The target was the bacterial arginine repressor.

Target sequence: MKVARQAKILELIENEEIETQDELAKQLKESGFHVTQATVSRDIKDMRLIKIMSKSGRHRYAPFRDAGGNQLSERIVNVFRESVVSIDYSGNLVVIKTFSGGAMAASVAIDSMEWSDVVGCLAGDDTIFVAIRNQDKVVDVVEKFKKLMK

Starting binder sequence: SRSSDEELSEEEIEELYDIMDEIAEDFIDRFFRDRDPDLSVQQLLIIIFNKILQALKARNGGYTNEHLEIIFNFLDYVEPMIKARLAQ

All structures and effects on binding described here came from computational prediction, and none from laboratory measurement.

In trial 1, Y17F/Y77A was flagged as probably looser than the parent sequence, meaning the best design so far. Binder Y77, in helix 3, had lain against target I50, I52, A62 and R65 and hydrogen-bonded to the P63 backbone, whereas alanine only grazed target M53. In helix 1, F17 stayed against target K51 but lacked the tyrosine's hydrogen bond to its backbone. The binder also moved on the target, and either mutation could have been responsible.

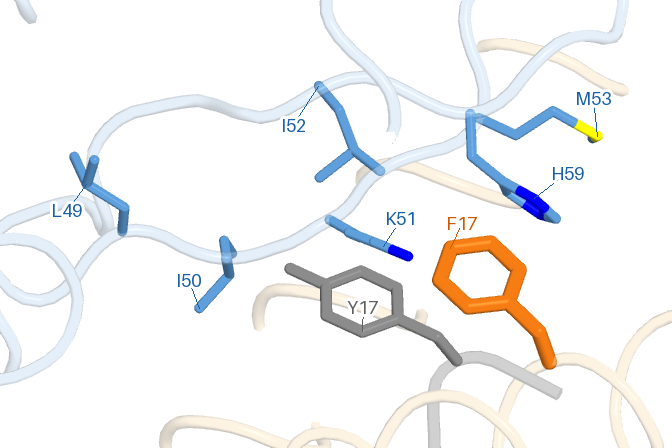
Y17F near target I50, K51, I52 and H59, with the old side chain in gray, the new one in orange and target residues in blue. Here and below, any dashes link polar atoms that lie close in one sampled model; some don't hold up in repeat predictions, and the text doesn't count them.

In trial 2, E25P/Y77A was predicted to bind much less strongly than the parent sequence. Binder E25 had only brushed target M53, but proline lacks a backbone NH and may have disturbed helix 1. Alanine at 77 again gave up the tyrosine's packing and hydrogen bond. The binder settled differently, losing the contacts of its Y17 with target I50 and its D21 side-chain packing against target H59.

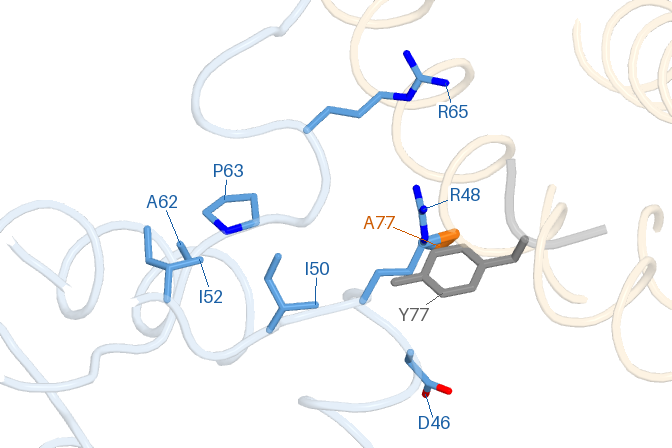
Y77A with target I50, I52, A62, P63 and R65.

In trial 3, the D5N/F74W form gripped the target more tightly in the prediction and became the parent sequence. Binder position 5, in a loop, made no lasting target contact with either residue. F74, in helix 3, had made none either, but the larger tryptophan reached I52 on a target strand. Binder N50 also gained packing against target A105, and binder Y63 against target V108. The added nonpolar contact made F74W the likelier contributor, although it was not tested alone.

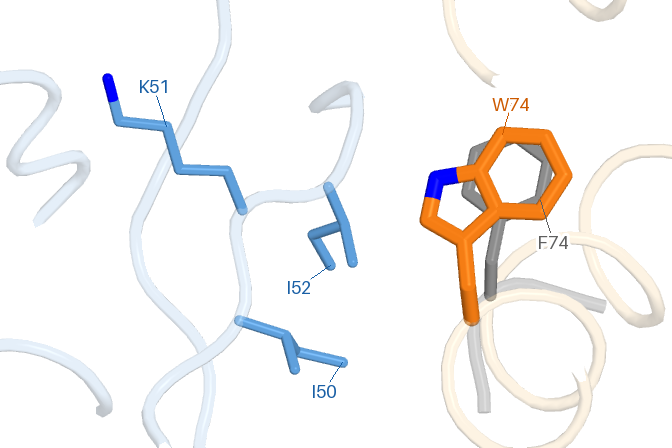
F74W beside target I50, K51 and I52.

In trial 4, I70K/Y77A caused a large fall in predicted affinity. In binder helix 3, I70 had lightly touched target F64, while neither the new lysine nor A77 held any target contact. The salt bridge from binder E69 to target R48 also disappeared. Emptying the tyrosine's site probably mattered, and a charge in place of isoleucine may have added to the cost.

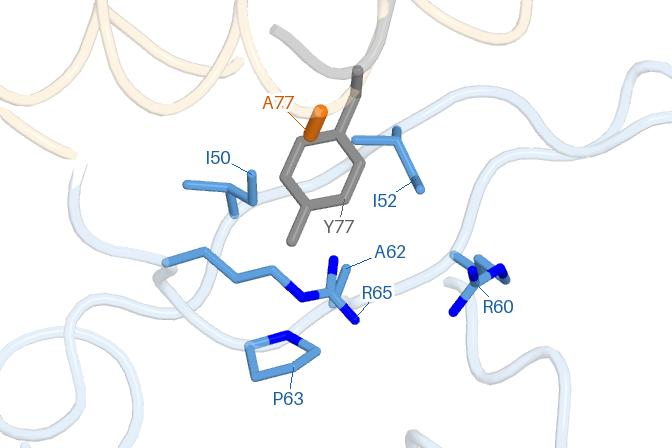
Y77A with target I50, I52, A62, P63 and R65.

In trial 5, I46L/L68F gave a large predicted loss of affinity. Binder I46, in helix 2, had nestled against target V79, E82 and F99, and the differently branched leucine no longer reached F99. In helix 3, F68 pressed against target V108, which L68 had only skimmed. Binder F49 lost V108, and binder N50 lost its hydrogen bond to the target M104 backbone. This surface seemed sensitive to side-chain shape even when hydrophobicity was preserved.

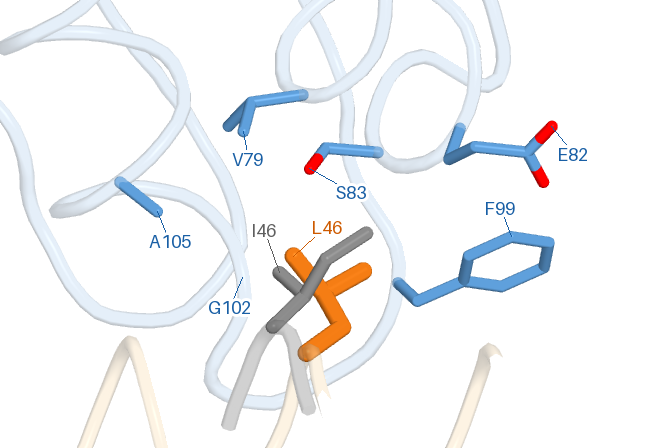
I46L with target V79, E82 and F99.

In trial 6, Y17F/E69N was judged probably looser than the parent sequence. Binder F17 rested on target I50 and K51 just as tyrosine had. In helix 3, N69 retained contact with target L72 but, being shorter and uncharged, could not replace the glutamate's salt bridge to target R48. That lost charge pair was the most plausible explanation.

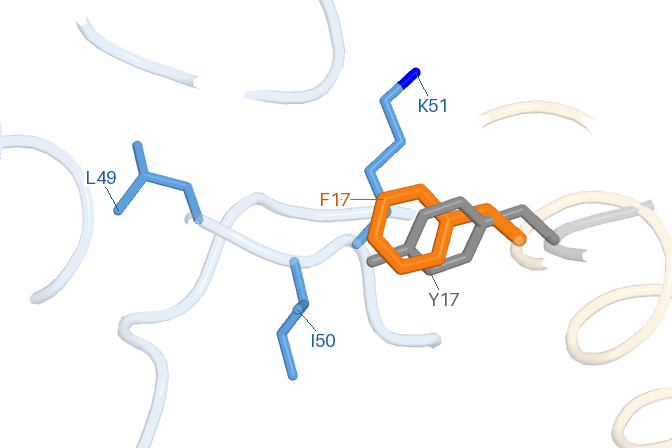
Y17F beside target L49, I50 and K51.

In trial 7, N50M/D76K was predicted to bind far less strongly, and the binder could not be placed reliably on the target. Binder N50, in helix 2, had hydrogen-bonded to the backbone of target M104 and A105, where a loop leads into a helix. A methionine side chain cannot offer the same bonds. In helix 3, D76 had formed a salt bridge with target R75, which lysine would be expected to repel. Either loss could have been decisive.

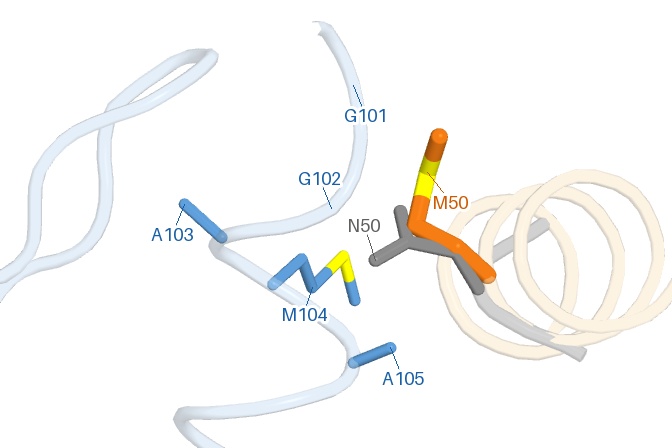
N50M with target G101, G102, M104 and A105.

In trial 8, the F72Y/D76G form had a much weaker predicted grip. Binder F72, in helix 3, had covered L72, R75, I76 and V79 on a target helix, and tyrosine lost V79. Glycine at 76 gave up both the salt bridge to target R75 and a backbone hydrogen bond to target R65. A hydroxyl on a largely nonpolar patch and a flexible glycine within a helix were both plausible liabilities.

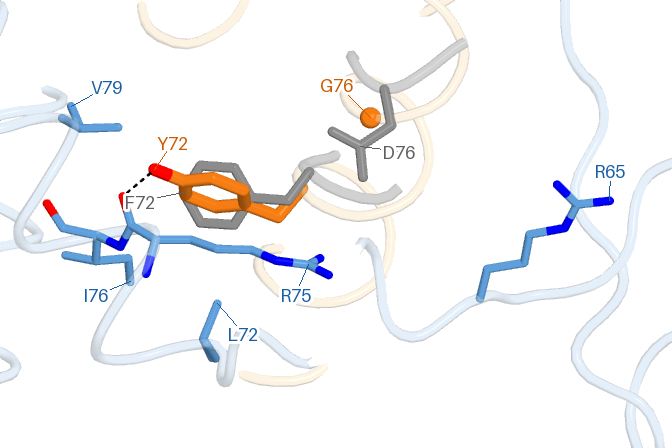
F72Y/D76G with target R65, L72, R75, I76 and V79.

In trial 9, Y63R/D76W sharply lowered predicted affinity. Y63, in a binder loop, had touched target V108 and hydrogen-bonded to target D111. Arginine kept only the V108 contact, despite a charge that might have suited the aspartate. Binder W76 leaned against target R75 without the former salt bridge or the hydrogen bond to target R65, suggesting that bulk did not make up for lost polar pairing.

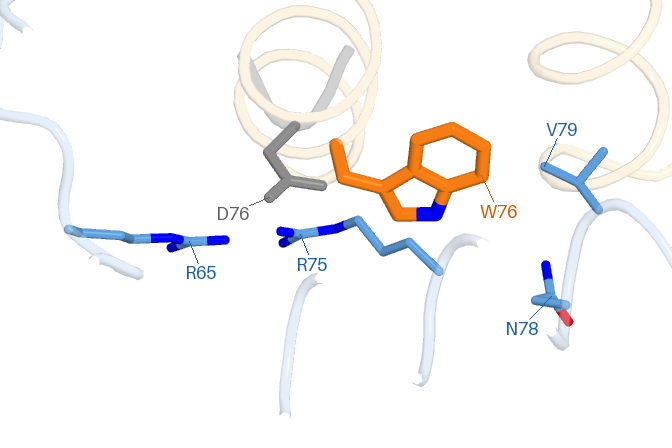
D76W with target R65, R75 and V79.

In trial 10, F72M/N73I produced a large predicted loss. Binder M72 reached the same target residues as phenylalanine, though a flexible chain may have fitted them less well than a flat ring. Its helix 3 neighbor N73 had hydrogen-bonded to the target R65 backbone. Isoleucine touched target I50 and F64 but could not make that bond, the clearest local loss.

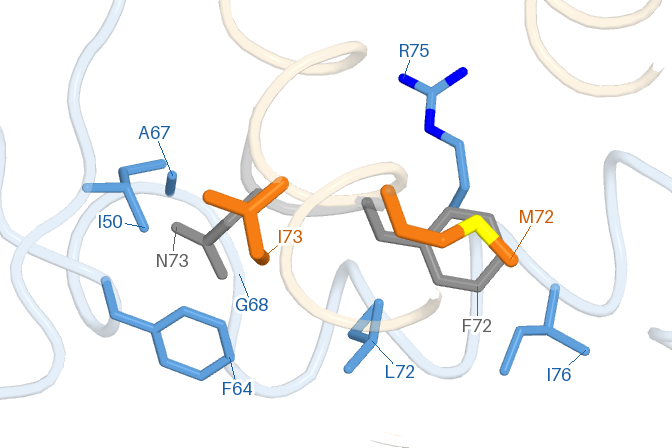
F72M/N73I with target I50, F64, L72, R75 and I76.

In trial 11, E25R/Y63I was flagged as probably looser than the parent sequence. Binder position 25 remained peripheral, with arginine just brushing target G57 and H59. Binder I63 kept contact with target V108 but, like arginine earlier, made no hydrogen bond to target D111. The two results were consistent with a useful role for the tyrosine hydroxyl, although neither isolated it.

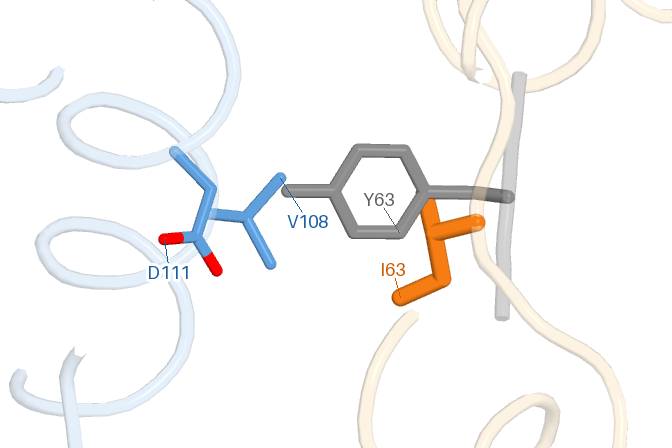
Y63I with target V108 and D111.

In trial 12, F72A/N73Q was expected to bind much less strongly. Binder A72 scarcely reached target L72 and R75, leaving the ring's patch largely vacant. Binder Q73 retained an amide and contact with target F64 but lost the bond to the target R65 backbone, perhaps because it was too long. New salt bridges from binder E14 to target K51 and from binder E79 to target R75 did not compensate.

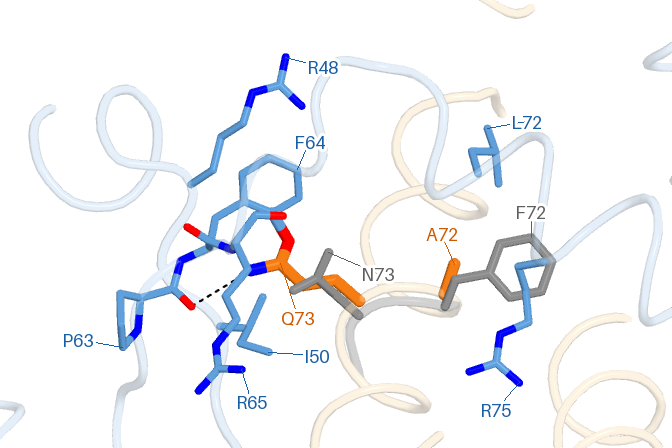
F72A/N73Q with target I50, F64, R65, L72 and R75.

In trial 13, the N73D/Y77A form gripped far less tightly in the prediction. Binder D73 formed a salt bridge with target R75 in place of the asparagine's contacts with target F64 and R65, while A77 had no stable partner. With both residues changed, the binder had probably lost much of its hold on the target loop from P63 to R65.

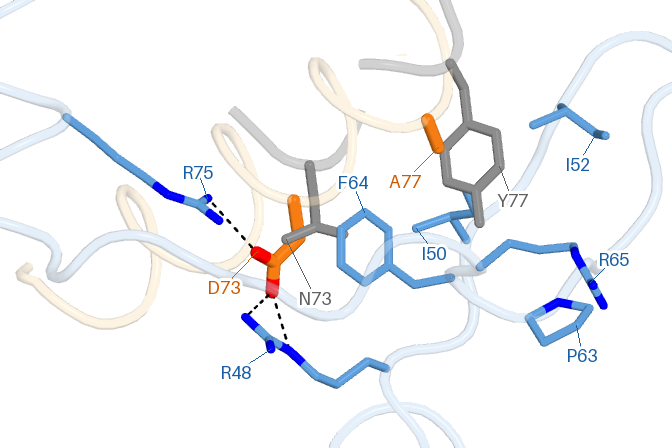
N73D/Y77A with target I50, I52, P63, F64, R65 and R75.

In trial 14, D21L/L53Y decreased predicted affinity. In binder helix 1, L21 lay against target M53 and H59 but lost the aspartate's hydrogen bond to H59. In helix 2, Y53 added target V108 to the leucine's contact with target M104. However, binder Q54 lost M104, and binder N50 lost its bond to the M104 backbone. The extra packing apparently did not repay the lost hydrogen bonds.

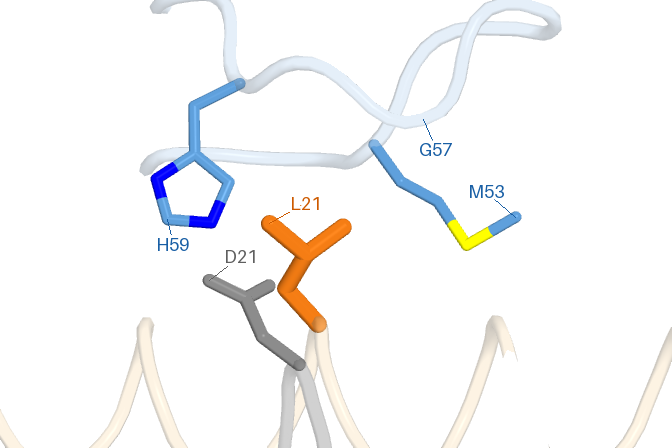
D21L with target M53, G57 and H59.

In trial 15, Q43M/N50S gave a large predicted loss, and no dependable binding arrangement emerged. Binder Q43, in helix 2, had rested against target F99. Serine at binder position 50 could still form hydrogen bonds but was probably too short to reproduce those to target M104 and A105. Both N50 replacements had thus left the complex uncertain, pointing to this asparagine as an anchor, though each came with another mutation.

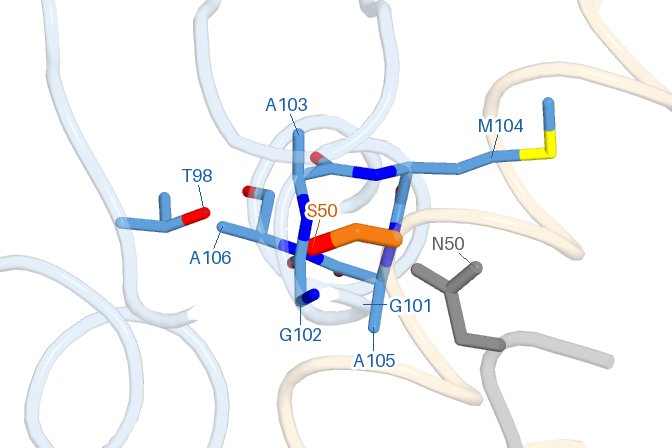
N50S, with the variant laid onto the parent's pose, near target G101, G102, M104 and A105.

In trial 16, E69I/F72R was judged probably looser than the parent sequence. Neither new binder residue held a target contact, so the salt bridge to target R48 and the ring's packing were both gone. Arginine would be expected to suit a nonpolar patch bordered by target R75 poorly. The binder repositioned, and its Q43 and I47 left target F99. The contacts did not explain why the penalty was smaller than for the earlier F72 variants.

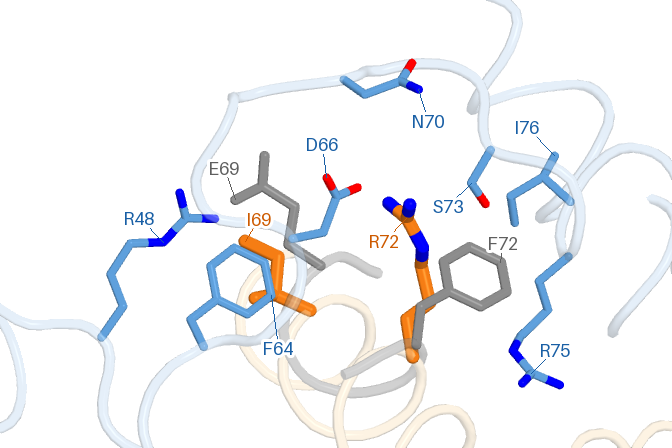
E69I/F72R with target R48, F64, R75 and I76.

In trial 17, E66Y/F72L was predicted to bind less strongly. In binder helix 3, Y66 hydrogen-bonded to target R48 and lay against R48, I50 and F64, where glutamate had made only a glancing contact. Binder L72 kept target R75 and I76 but not target L72 or V79. The binder also shifted, separating its D21 from target H59. Any benefit from the tyrosine may have been masked by the smaller side chain at 72.

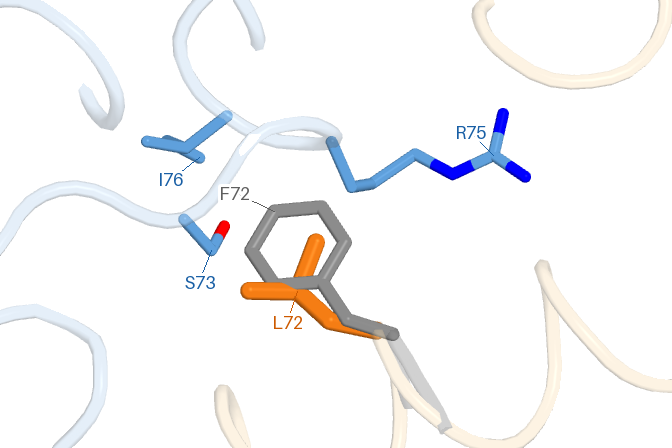
F72L, with the old binder laid onto the new pose, near target S73, R75 and I76.

In trial 18, Y17F/Y77A, now applied to the parent sequence carrying D5N/F74W, had a looser predicted grip. Binder F17 preserved the contacts with target I50 and K51, whereas A77 kept only target I52. Binder N73 also lost its hold on target R65. The visible damage therefore centered on position 77.

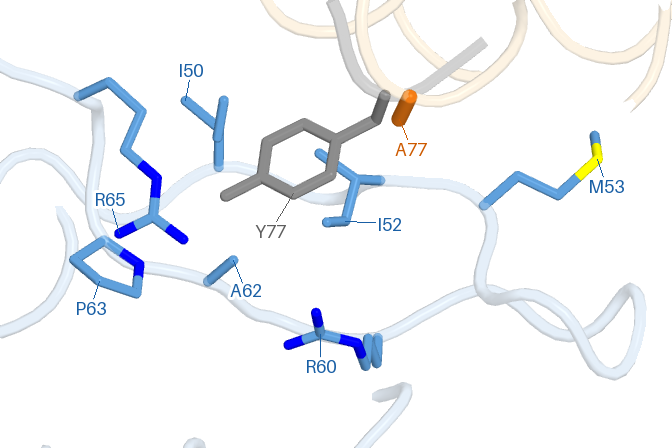
Y77A with target I50, I52, A62, P63 and R65.

In trial 19, Y17F/I47M increased predicted affinity and was carried forward. Binder F17 still met target I50 and K51, and M47, in helix 2, met target F99 as isoleucine had. The gains lay elsewhere: binder E10 hydrogen-bonded to target Q21, binder E14 formed a salt bridge with target K51, and binder W74 bonded to the K51 backbone. The mutated residues' own contacts did not explain the improvement, and neither could be credited alone. The result did suggest that the earlier losses with Y17F owed more to its partner mutations.

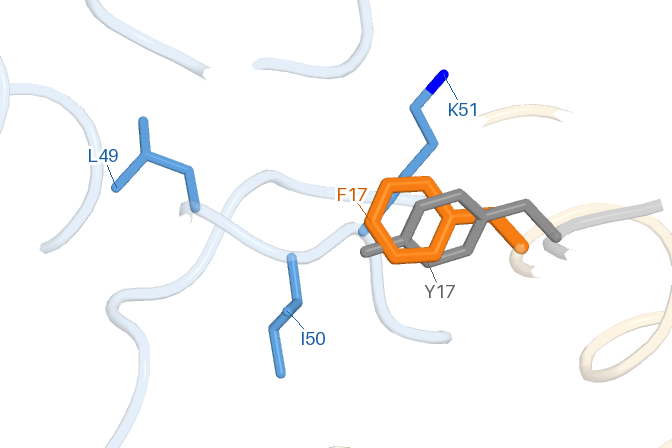
Y17F beside target L49, I50 and K51.

The best design overall carried D5N/Y17F/I47M/F74W. It was predicted to bind far better than the starting design, with a confidently modelled interface.

Final binder sequence: SRSSNEELSEEEIEELFDIMDEIAEDFIDRFFRDRDPDLSVQQLLIMIFNKILQALKARNGGYTNEHLEIIFNWLDYVEPMIKARLAQ

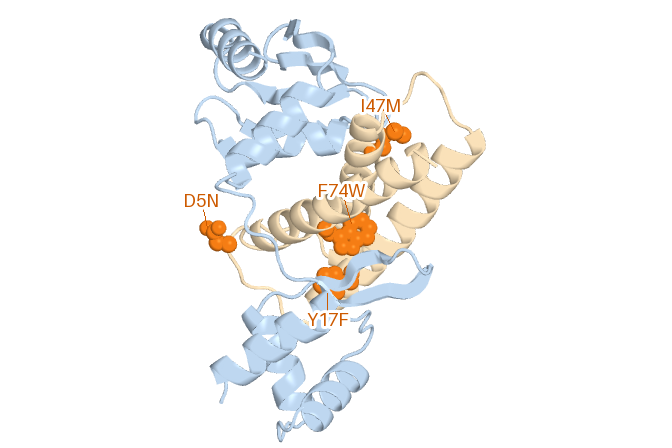
The final complex, with the target in pale blue, the binder in pale orange and the side chains that differ from the start as orange spheres.

Because mutations were always paired, the preferences at individual positions remained inferences. In binder helix 3, the predictions favored phenylalanine at 72 over the target's L72, I76 and V79 patch, and tyrosine at 77 against target I50, I52 and A62, bonded to the P63 backbone. They also favored tryptophan at 74 reaching target I52, asparagine at 73 for the target R65 backbone, and acidic residues at 69 and 76 facing target R48 and R75.

In binder helix 2, the favored arrangement was asparagine at 50, bonded to the backbone of target M104 and A105, with nonpolar I46, M47 and F49 against the surface formed by target V79, F99 and V108. Binder F17 against target I50 and K51, D21 toward target H59, and Y63 near target V108 and D111 appeared to provide support. The predictions argued against truncating Y77, replacing the F72 ring, altering N50 or N73, removing the acids opposite the target's arginines, or trading hydrogen bonds for extra bulk.